# Shaping a nanobody against a DUF2845 domain-containing protein

Our target comes from a Hyphomicrobiales DUF2845 domain-containing protein: MLLAISAAWLGFKALRNLSRKQALTRRREELIGKYGQEVAEEILAGKVWQGMSEPQLLDSWGSPVEVGREVIRNKVKETWKYGQTGKNRFLNRVYLENGIVIGWKN

Our starting binder is a nanobody of 124 residues: EVQLVESGGGLVRAGGSLRLSCAASLRTFTLGGYYMGWFRQDPGKEREFVAAIIWGSGSTSYPDSVKGRFTISKDNARNAVYLQMNNLKPEDTAVYYCAVFRIGGSVDGEDSYWGQGTQVTVSS

Folding the sequences together gives this model.
């Protein structure tokens, strides 16, 4: 009885892990197709860099929790806020100008 | 699906040091879109952010209250983070919780995971 329960649990974990690995492989291939291998690796690592486009940022960190936006001297400036820890508290901010990442703050 | 186990808490005199550990059951690079880090809370008070690392890049974040005294680090092979706490003060007394949460989410969101907590007590 205990051996049968343990075997079923191990089988369950193995199937879940395989499905997870297959999903990761498909996402890696999708990103390589979009951006090439070098950029895909940076995105999979969850990195942000200067010059990064909005689609790349979305692929790396996902949709922000909140976006601040302002227009100054005919430039659209956005602050994408990530890692919400409380009301108006965020761990990271990414700064974009006209849809291009120009910097970030931890 | 993700289980977090904290260890390393205890009683220490002001000025002392402790090292907390948190191991995650997940051992894959799927954590690349996640923070892993530490929060603390006393009963009846609001939870306070202590330290976090972006798993993929290794980038760290700290509030001013612990900056320079606390250091978070990770061990990719063990899916673990560590919090080195130096120059401890009585106000650092709290239950410390390990957490994993999405970069594009909230610590209270659907994809957040929490440990059971470990007590840190700093005596005068």
């Amino acid at each position: 009885m205990l051996l049968a329960i343990s075997a079923a649990w191990l089988g369950f974990k193995a199937l879940r892990n395989l499905s997870r690995k297959q999903a990761l492989t498909r996402r890696r291939e999708e990103l390589i197709g979009k951006y090439g291998q070098e950029v895909a690796e940076e995105i999979l690592a969850g990195k942000v860099w200067q010059g990064m486009s909005e689609p790349q940022l979305l692929d790396s960190w996902g949709s922000p929790v909140e976006v601040g936006r302002e227009v100054i001297r005919n430039k659209v400036k956005e602050t994408w806020k990530y890692g919400q820890t409380g009301k108006n508290r965020f761990l990271n901010r990414v700064y974009l100008e006209n849809g291009i990442v120009i910097g970030w703050k931890n | 699906e993700v289980q977090l186990v904290e260890s390393g808490g205890g009683l220490v005199r002001a000025g002392g040091s402790l090292r907390l550990s948190c191991a995650a059951s997940l051992r894959t690079f799927t954590l690349g879109g996640y923070y892993m880090g530490w929060f603390r809370q006393d009963p009846g008070k609001e939870r306070e952010f202590v330290a976090a690392i972006i798993w993929g890049s290794g980038s760290t974040s700290y509030p001013d209250s612990v900056k320079g005294r606390f250091t978070i680090s990770k061990d990719n092979a063990r899916n673990a983070v560590y919090l080195q706490m130096n120059n401890l003060k009585p106000e650092d007394t709290a239950v410390y919780y390990c957490a994993v949460f999405r970069i594009g989410g909230s610590v209270d969101g659907e994809d957040s995971y929490w440990g059971q907590g470990t007590q840190v007590t700093v005596s005068s």

Every structure and effect on binding here comes from a computer prediction, with no laboratory measurement behind it. We number residues sequentially along each chain, without an antibody numbering scheme.

Let's walk around the site. The binder's CDR3 loop makes backbone hydrogen bonds to target G83 and Q84, and its I103 rests against target W61 and Y82. Binder Y35, F49 and F101 gather around target L91, while CDR2 reaches target A45, W61 and N106. We build each mutant on the running best, initially this starting design.

## 1. S57K, S59N and G105E

Predicted engagement of the target by this mutant wanes sharply. The original residues all make hydrogen bonds: CDR2's S57 and S59 to target A45 and N106, and CDR3's G105 to target Q84. The mutant cannot be placed reliably, so we cannot say which substitution does the harm. We keep the starting design.

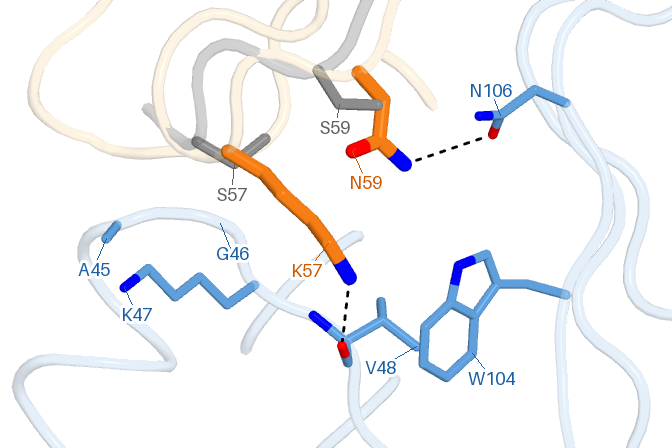
Binder S57K and S59N near target A45, G46 and N106, with old side chains gray, new ones orange and target residues blue. Throughout, dashed lines are the polar contacts of just the one model drawn; the text goes by what most predictions agree on, which may be fewer bonds.

## 2. I103F

The I103F mutant should bind about as well as the running best. In CDR3, phenylalanine lies against target W61 and Y82 as isoleucine does, and keeps the backbone bond to target G83. This aromatic patch apparently has room for a ring without rewarding it, and I103 stays.

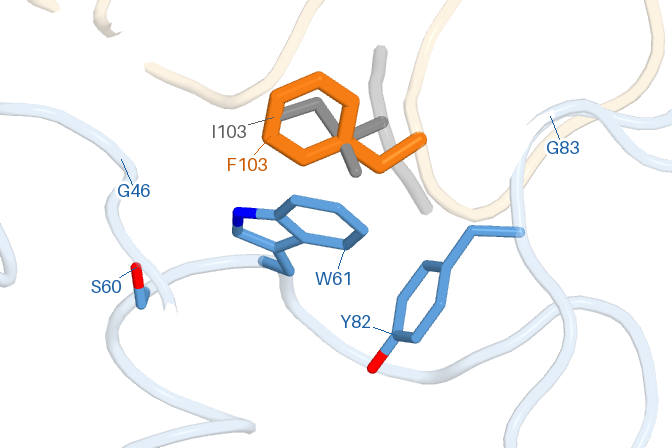
Binder I103F beside target W61, Y82 and G83.

## 3. T28S, Y35F and R102D

For this mutant, we'd expect binding to be far weaker than the running best's. In CDR1, S28 settles against target R20, while F35 keeps tyrosine's packing but, lacking the hydroxyl, loses the hydrogen bond to target N92. R102D reverses a CDR3 charge, though neither residue holds a steady target contact. The lost bond or an altered loop could be responsible, and we keep none of the three.

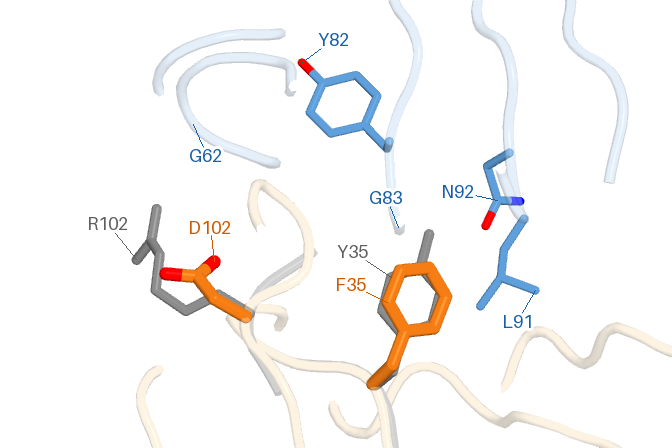
Binder Y35F and R102D, with target G83, L91 and N92.

## 4. T28D, G56R and V107T

With these three installed, the nanobody is predicted to be a superior binder. In CDR1, T28 only grazes target R20, whereas the negatively charged D28 forms salt bridges with target R16 and R20. In CDR2, G56 hardly reaches target A45, but the long R56 lies against target G46 and hydrogen bonds to the backbone of target I43 and S60.

In CDR3, T107 retains valine's contacts with target Q84 and T85. The new polar contacts are the likely benefit, although we cannot divide the credit. This mutant becomes the running best.

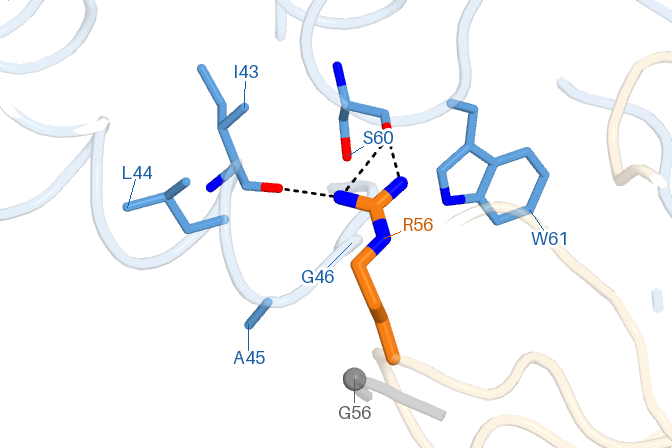
Binder G56R among target I43, A45, G46 and S60.

## 5. I103L

Should I103L be made, we predict that recognition of the target will deteriorate. Leucine keeps the contact with target W61 and the backbone bond to G83, but lets go of Y82. Binder G105 switches its backbone bond from target Q84 to S63, and binder D28 loses its bridge to target R20. Moving one side-chain branch seems to reseat the loop, so we retain isoleucine.

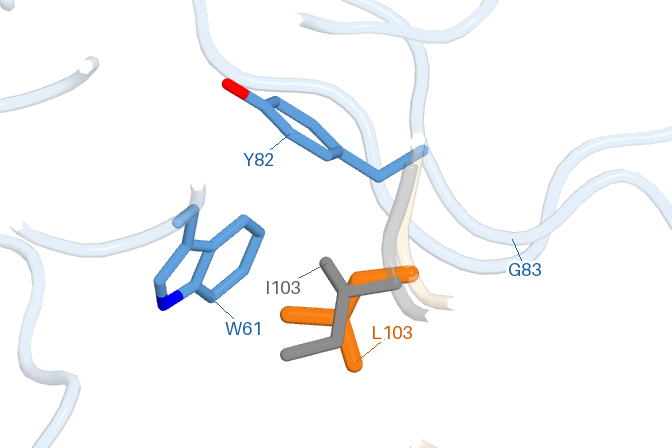
Binder I103L beside target W61, Y82 and G83.

## 6. R56H, I103L and S106T

As modelled, this mutant looks like a worse binder than the running best. The shorter H56 touches target G46 and K47 but lacks arginine's bonds to the target backbone. In CDR3, L103 keeps isoleucine's contacts this time, while T106 loses serine's contact with target Q84. The whole binder shifts, giving up both D28 salt bridges and the bond from Y35 to target N92. These polar losses plausibly explain the result, and we set the mutant aside.

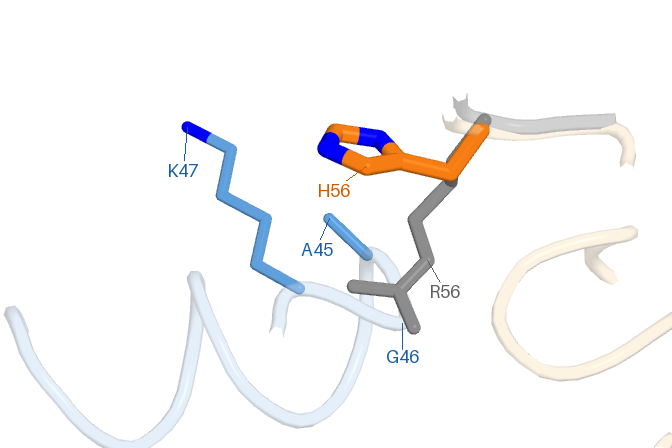
Binder R56H near target A45, G46 and K47, with the old binder laid onto the new pose.

## 7. R27Y, S59L and S106Y

Computed engagement of the target wanes with this mutant. In CDR1, Y27 gives up arginine's contact with target W9. L59 meets target W61, where serine only skims target N106, and Y106 adds target V65 to the existing Q84 contact. Packing grows overall, so the contacts don't readily explain the decline. The running best stands.

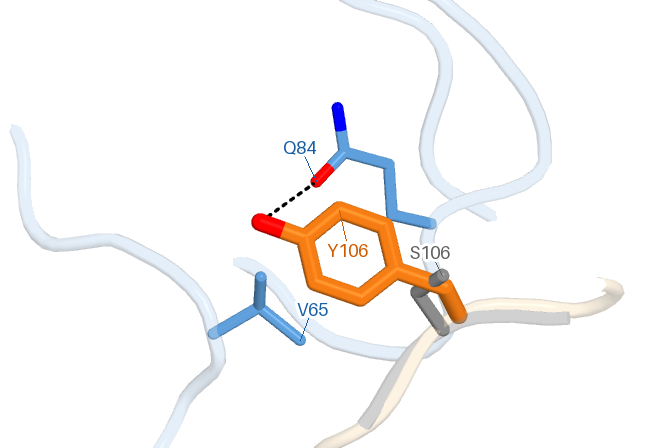
Binder S106Y beside target V65 and Q84.

## 8. G104W

The G104W mutant should, by prediction, bind far less tightly than the running best. This CDR3 glycine sits lightly against target S63, V65 and Y82, while tryptophan leans on target W61 instead. Probably space is tight here, or the loop needs a backbone shape that glycine adopts easily. We keep G104.

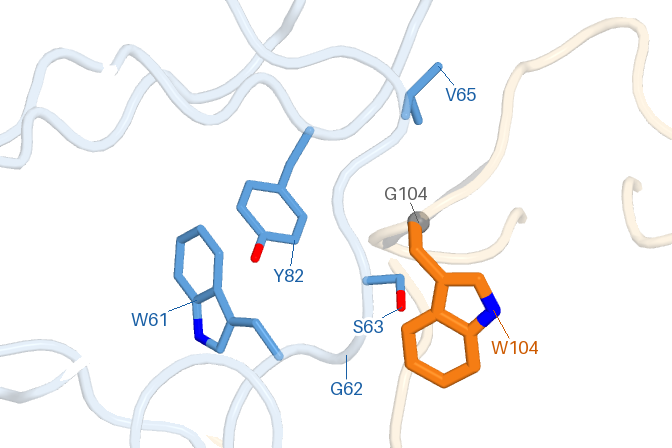
Binder G104W among target W61, S63, V65 and Y82.

## 9. F101H

For the F101H mutant, we'd expect much weaker binding than the running best's. CDR3's F101 covers target G83 and L91, and with histidine no dependable binding arrangement emerges. We can infer that a polar ring is a poor partner for the greasy L91 side chain. Phenylalanine stays.

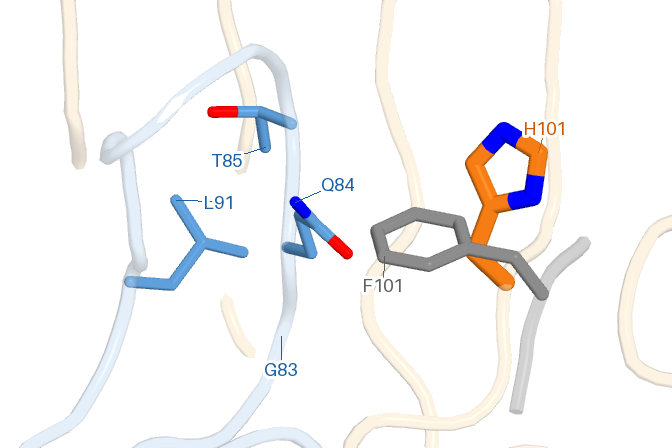
Binder F101H near target G83 and L91.

## 10. D28G, G104A and S106N

With these installed, the nanobody is predicted to be a greatly inferior binder. We remove the charge that pairs with target R16 and R20, add a methyl to the glycine at 104, and replace the serine that touches target Q84. Any of these might matter, but the mutant's placement is too uncertain to tell. We discard it.

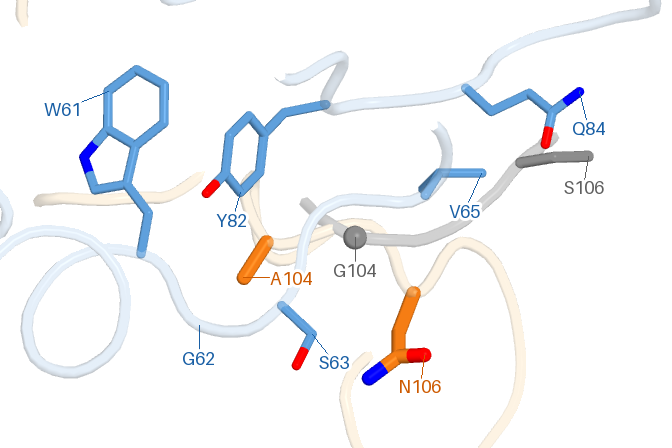
Binder G104A and S106N, with target S63, V65, Y82 and Q84.

## 11. T107I

Should T107I be made, recognition of the target is expected to improve. Both residues make a backbone bond to target Q84 and sit against T85, and binder S106 even loses its Q84 contact, so no new partner explains the gain. Perhaps the larger, nonpolar isoleucine covers target T85 better. We carry I107 forward.

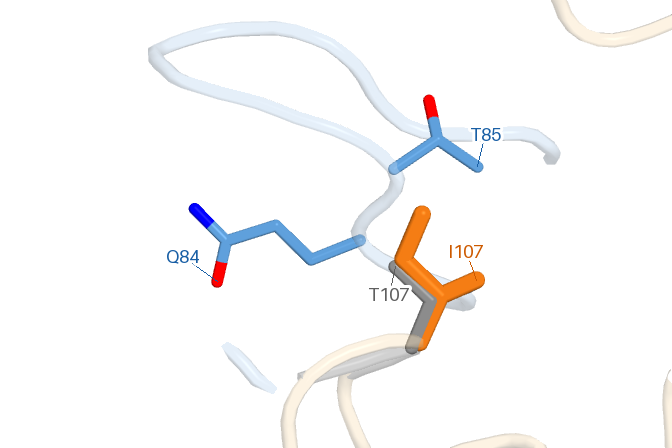
Binder T107I beside target Q84 and T85.

## 12. Y35Q, R102P and I103L

In the prediction, this mutant looks like a better binder than the running best. Q35 sheds tyrosine's packing but preserves the hydrogen bond to target N92. P102, like arginine, only brushes target G83, and L103 holds target W61 while losing Y82.

Fewer contacts hardly explain an improvement. Proline may stiffen CDR3 in a useful shape, but no mutant tests it alone. Notice that I103L, unfavorable by itself earlier, may be either outweighed or better accommodated here. All three enter the running best.

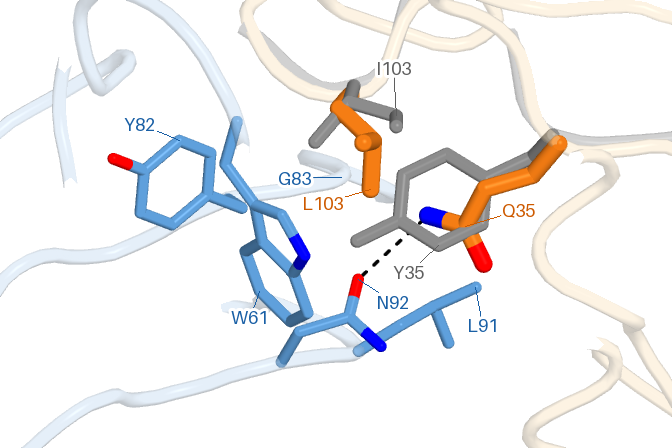
Binder I103L and Y35Q, with target W61, Y82, L91 and N92.

## 13. Q35L, S61P and I107W

Modelled engagement of the target falls steeply for this mutant. L35 trades the hydrogen bond to target N92 for contact with L91, which CDR2's P61 also meets more fully than serine does. W107 spreads across target Q84, T85 and G86. Meanwhile, CDR2 loses hydrogen bonds to target I43 and A45, and binder I54 leaves target W61. Added packing apparently cannot repay those losses, and we keep the running best.

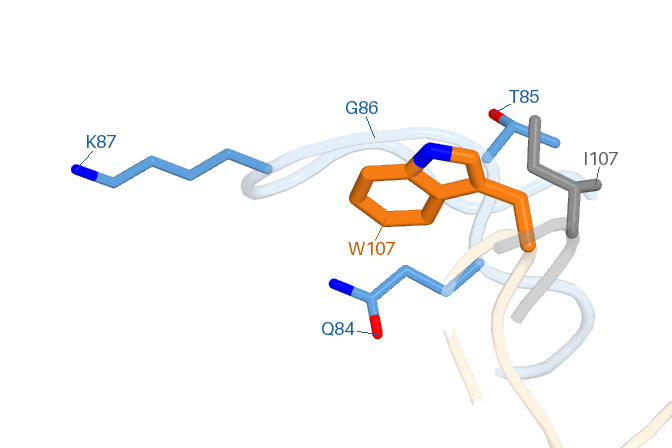
Binder I107W beside target Q84, T85 and G86.

## 14. F101L

The F101L mutant should bind about as well as the running best, by our prediction. Leucine maintains the contact with target L91 and picks up G83. Recall the histidine result: together, these suggest that position 101 needs nonpolar bulk more than an aromatic ring. With no clear gain, F101 stays.

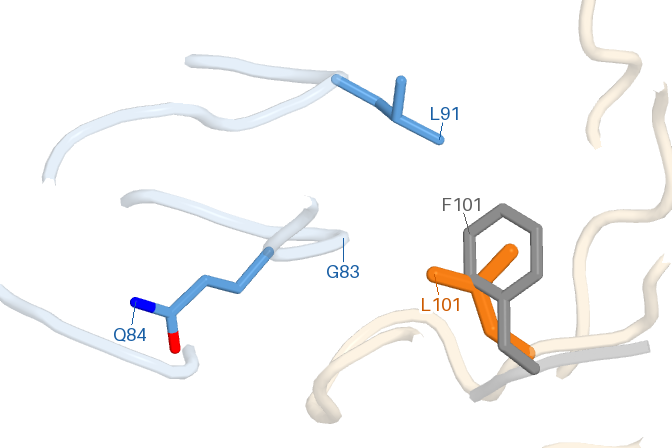
Binder F101L near target G83 and L91.

## 15. Q35N, S59G and L103I

For this mutant, we'd expect weaker binding than the running best's. N35 touches target L91 but misses the bond to N92, perhaps because it is one carbon shorter than glutamine. G59 gives up a faint contact with target N106, and binder R56 loses its bond to target I43. I103 regains target Y82, yet the combination falls short and is dropped.

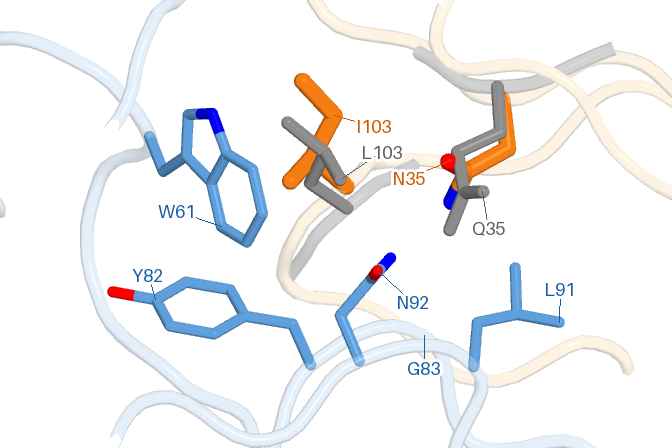
Binder L103I and Q35N, with target W61, Y82, L91 and N92.

## 16. Q35Y, A52M and I107S

With these installed, we predict a markedly inferior binder. Tyrosine returns to target G83 and L91 without the hydrogen bond to N92. CDR2's M52 presses on target L91, which alanine scarcely reaches. The small, polar S107 loses both the backbone bond to target Q84 and the packing on T85. A loosened CDR3 is one plausible cause, and the running best is unchanged.

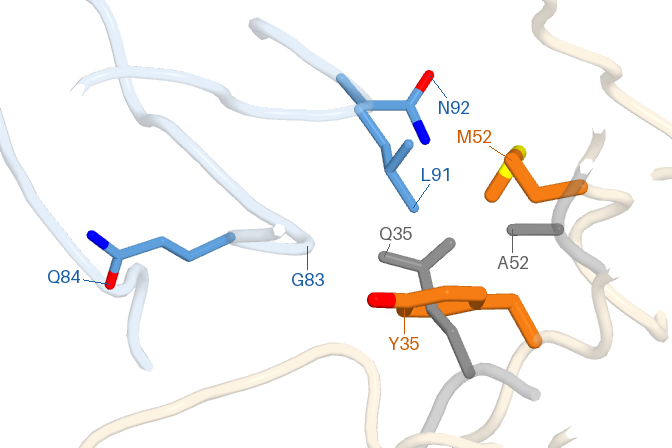
Binder Q35Y and A52M near target G83, L91 and N92.

## 17. R56W, S106F and I107L

Should these be made, predicted recognition of the target deteriorates severely. Tryptophan is unlikely to reproduce arginine's bonds to target I43 and S60, and the other two substitutions reshape the stretch lying along target Q84 and T85. With no trustworthy structure for the mutant, these remain guesses. We leave it behind.

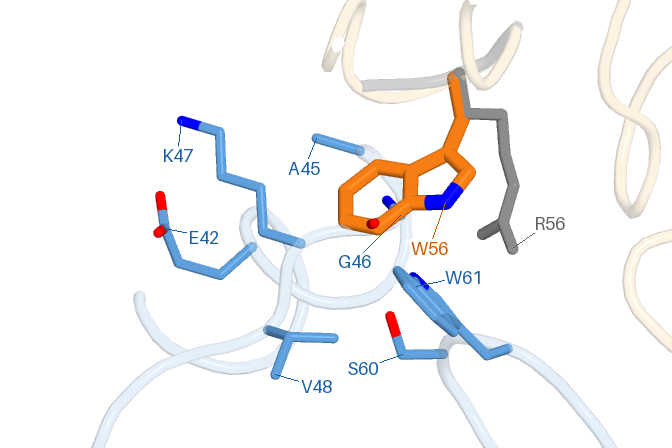
Binder R56W near target A45, G46 and S60, with the mutant laid onto the earlier design's pose.

## 18. D28N, S61T and G105H

As computed, this mutant looks like a worse binder than the running best. Neutral N28 reduces the salt bridge with target R16 to a hydrogen bond. T61 sits more firmly against target N106 than serine does, but H105 loses glycine's backbone bond to target Q84. Either loss could contribute, and we keep none of these substitutions.

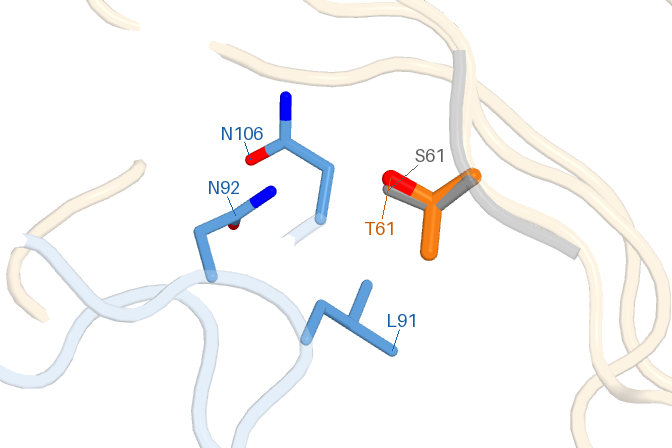
Binder S61T near target L91, N92 and N106.

## What this target wants

The best design overall is mutant 12: EVQLVESGGGLVRAGGSLRLSCAASLRDFTLGGYQMGWFRQDPGKEREFVAAIIWRSGSTSYPDSVKGRFTISKDNARNAVYLQMNNLKPEDTAVYYCAVFPLGGSIDGEDSYWGQGTQVTVSS

It carries T28D, Y35Q, G56R, R102P, I103L and V107I. Its interface is modelled with confidence, and it is predicted to bind far better than the starting design.

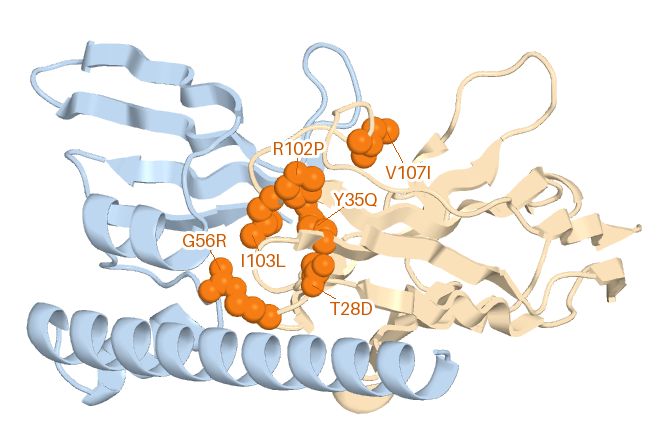
The whole final complex, with the target pale blue, the binder pale orange and the side chains that differ from the start as orange spheres.

So what do the predictions favor? First, they favor a CDR3 whose backbone pairs with target G83 and Q84 through binder positions 103, 105 and 107. Nonpolar side chains support it: phenylalanine or leucine at 101 against target L91, a hydrophobic residue at 103 against target W61, and isoleucine at 107 against target T85. Binder F49, I54 and F39, respectively, back up those same three spots.

Second, they favor polar contacts around that core: aspartate at binder 28 for target R16, arginine at 56 for the backbone of target I43 and S60, and a side chain at 35 that can hydrogen bond to target N92. These choices, like proline at 102, arrive in combinations, so their individual worth is less certain.

Finally, the predictions argue against a bulky replacement for binder G104 and against polar histidine at 101. Mutants that gain packing while giving up established hydrogen bonds also fare poorly, so preserve those bonds before adding bulk.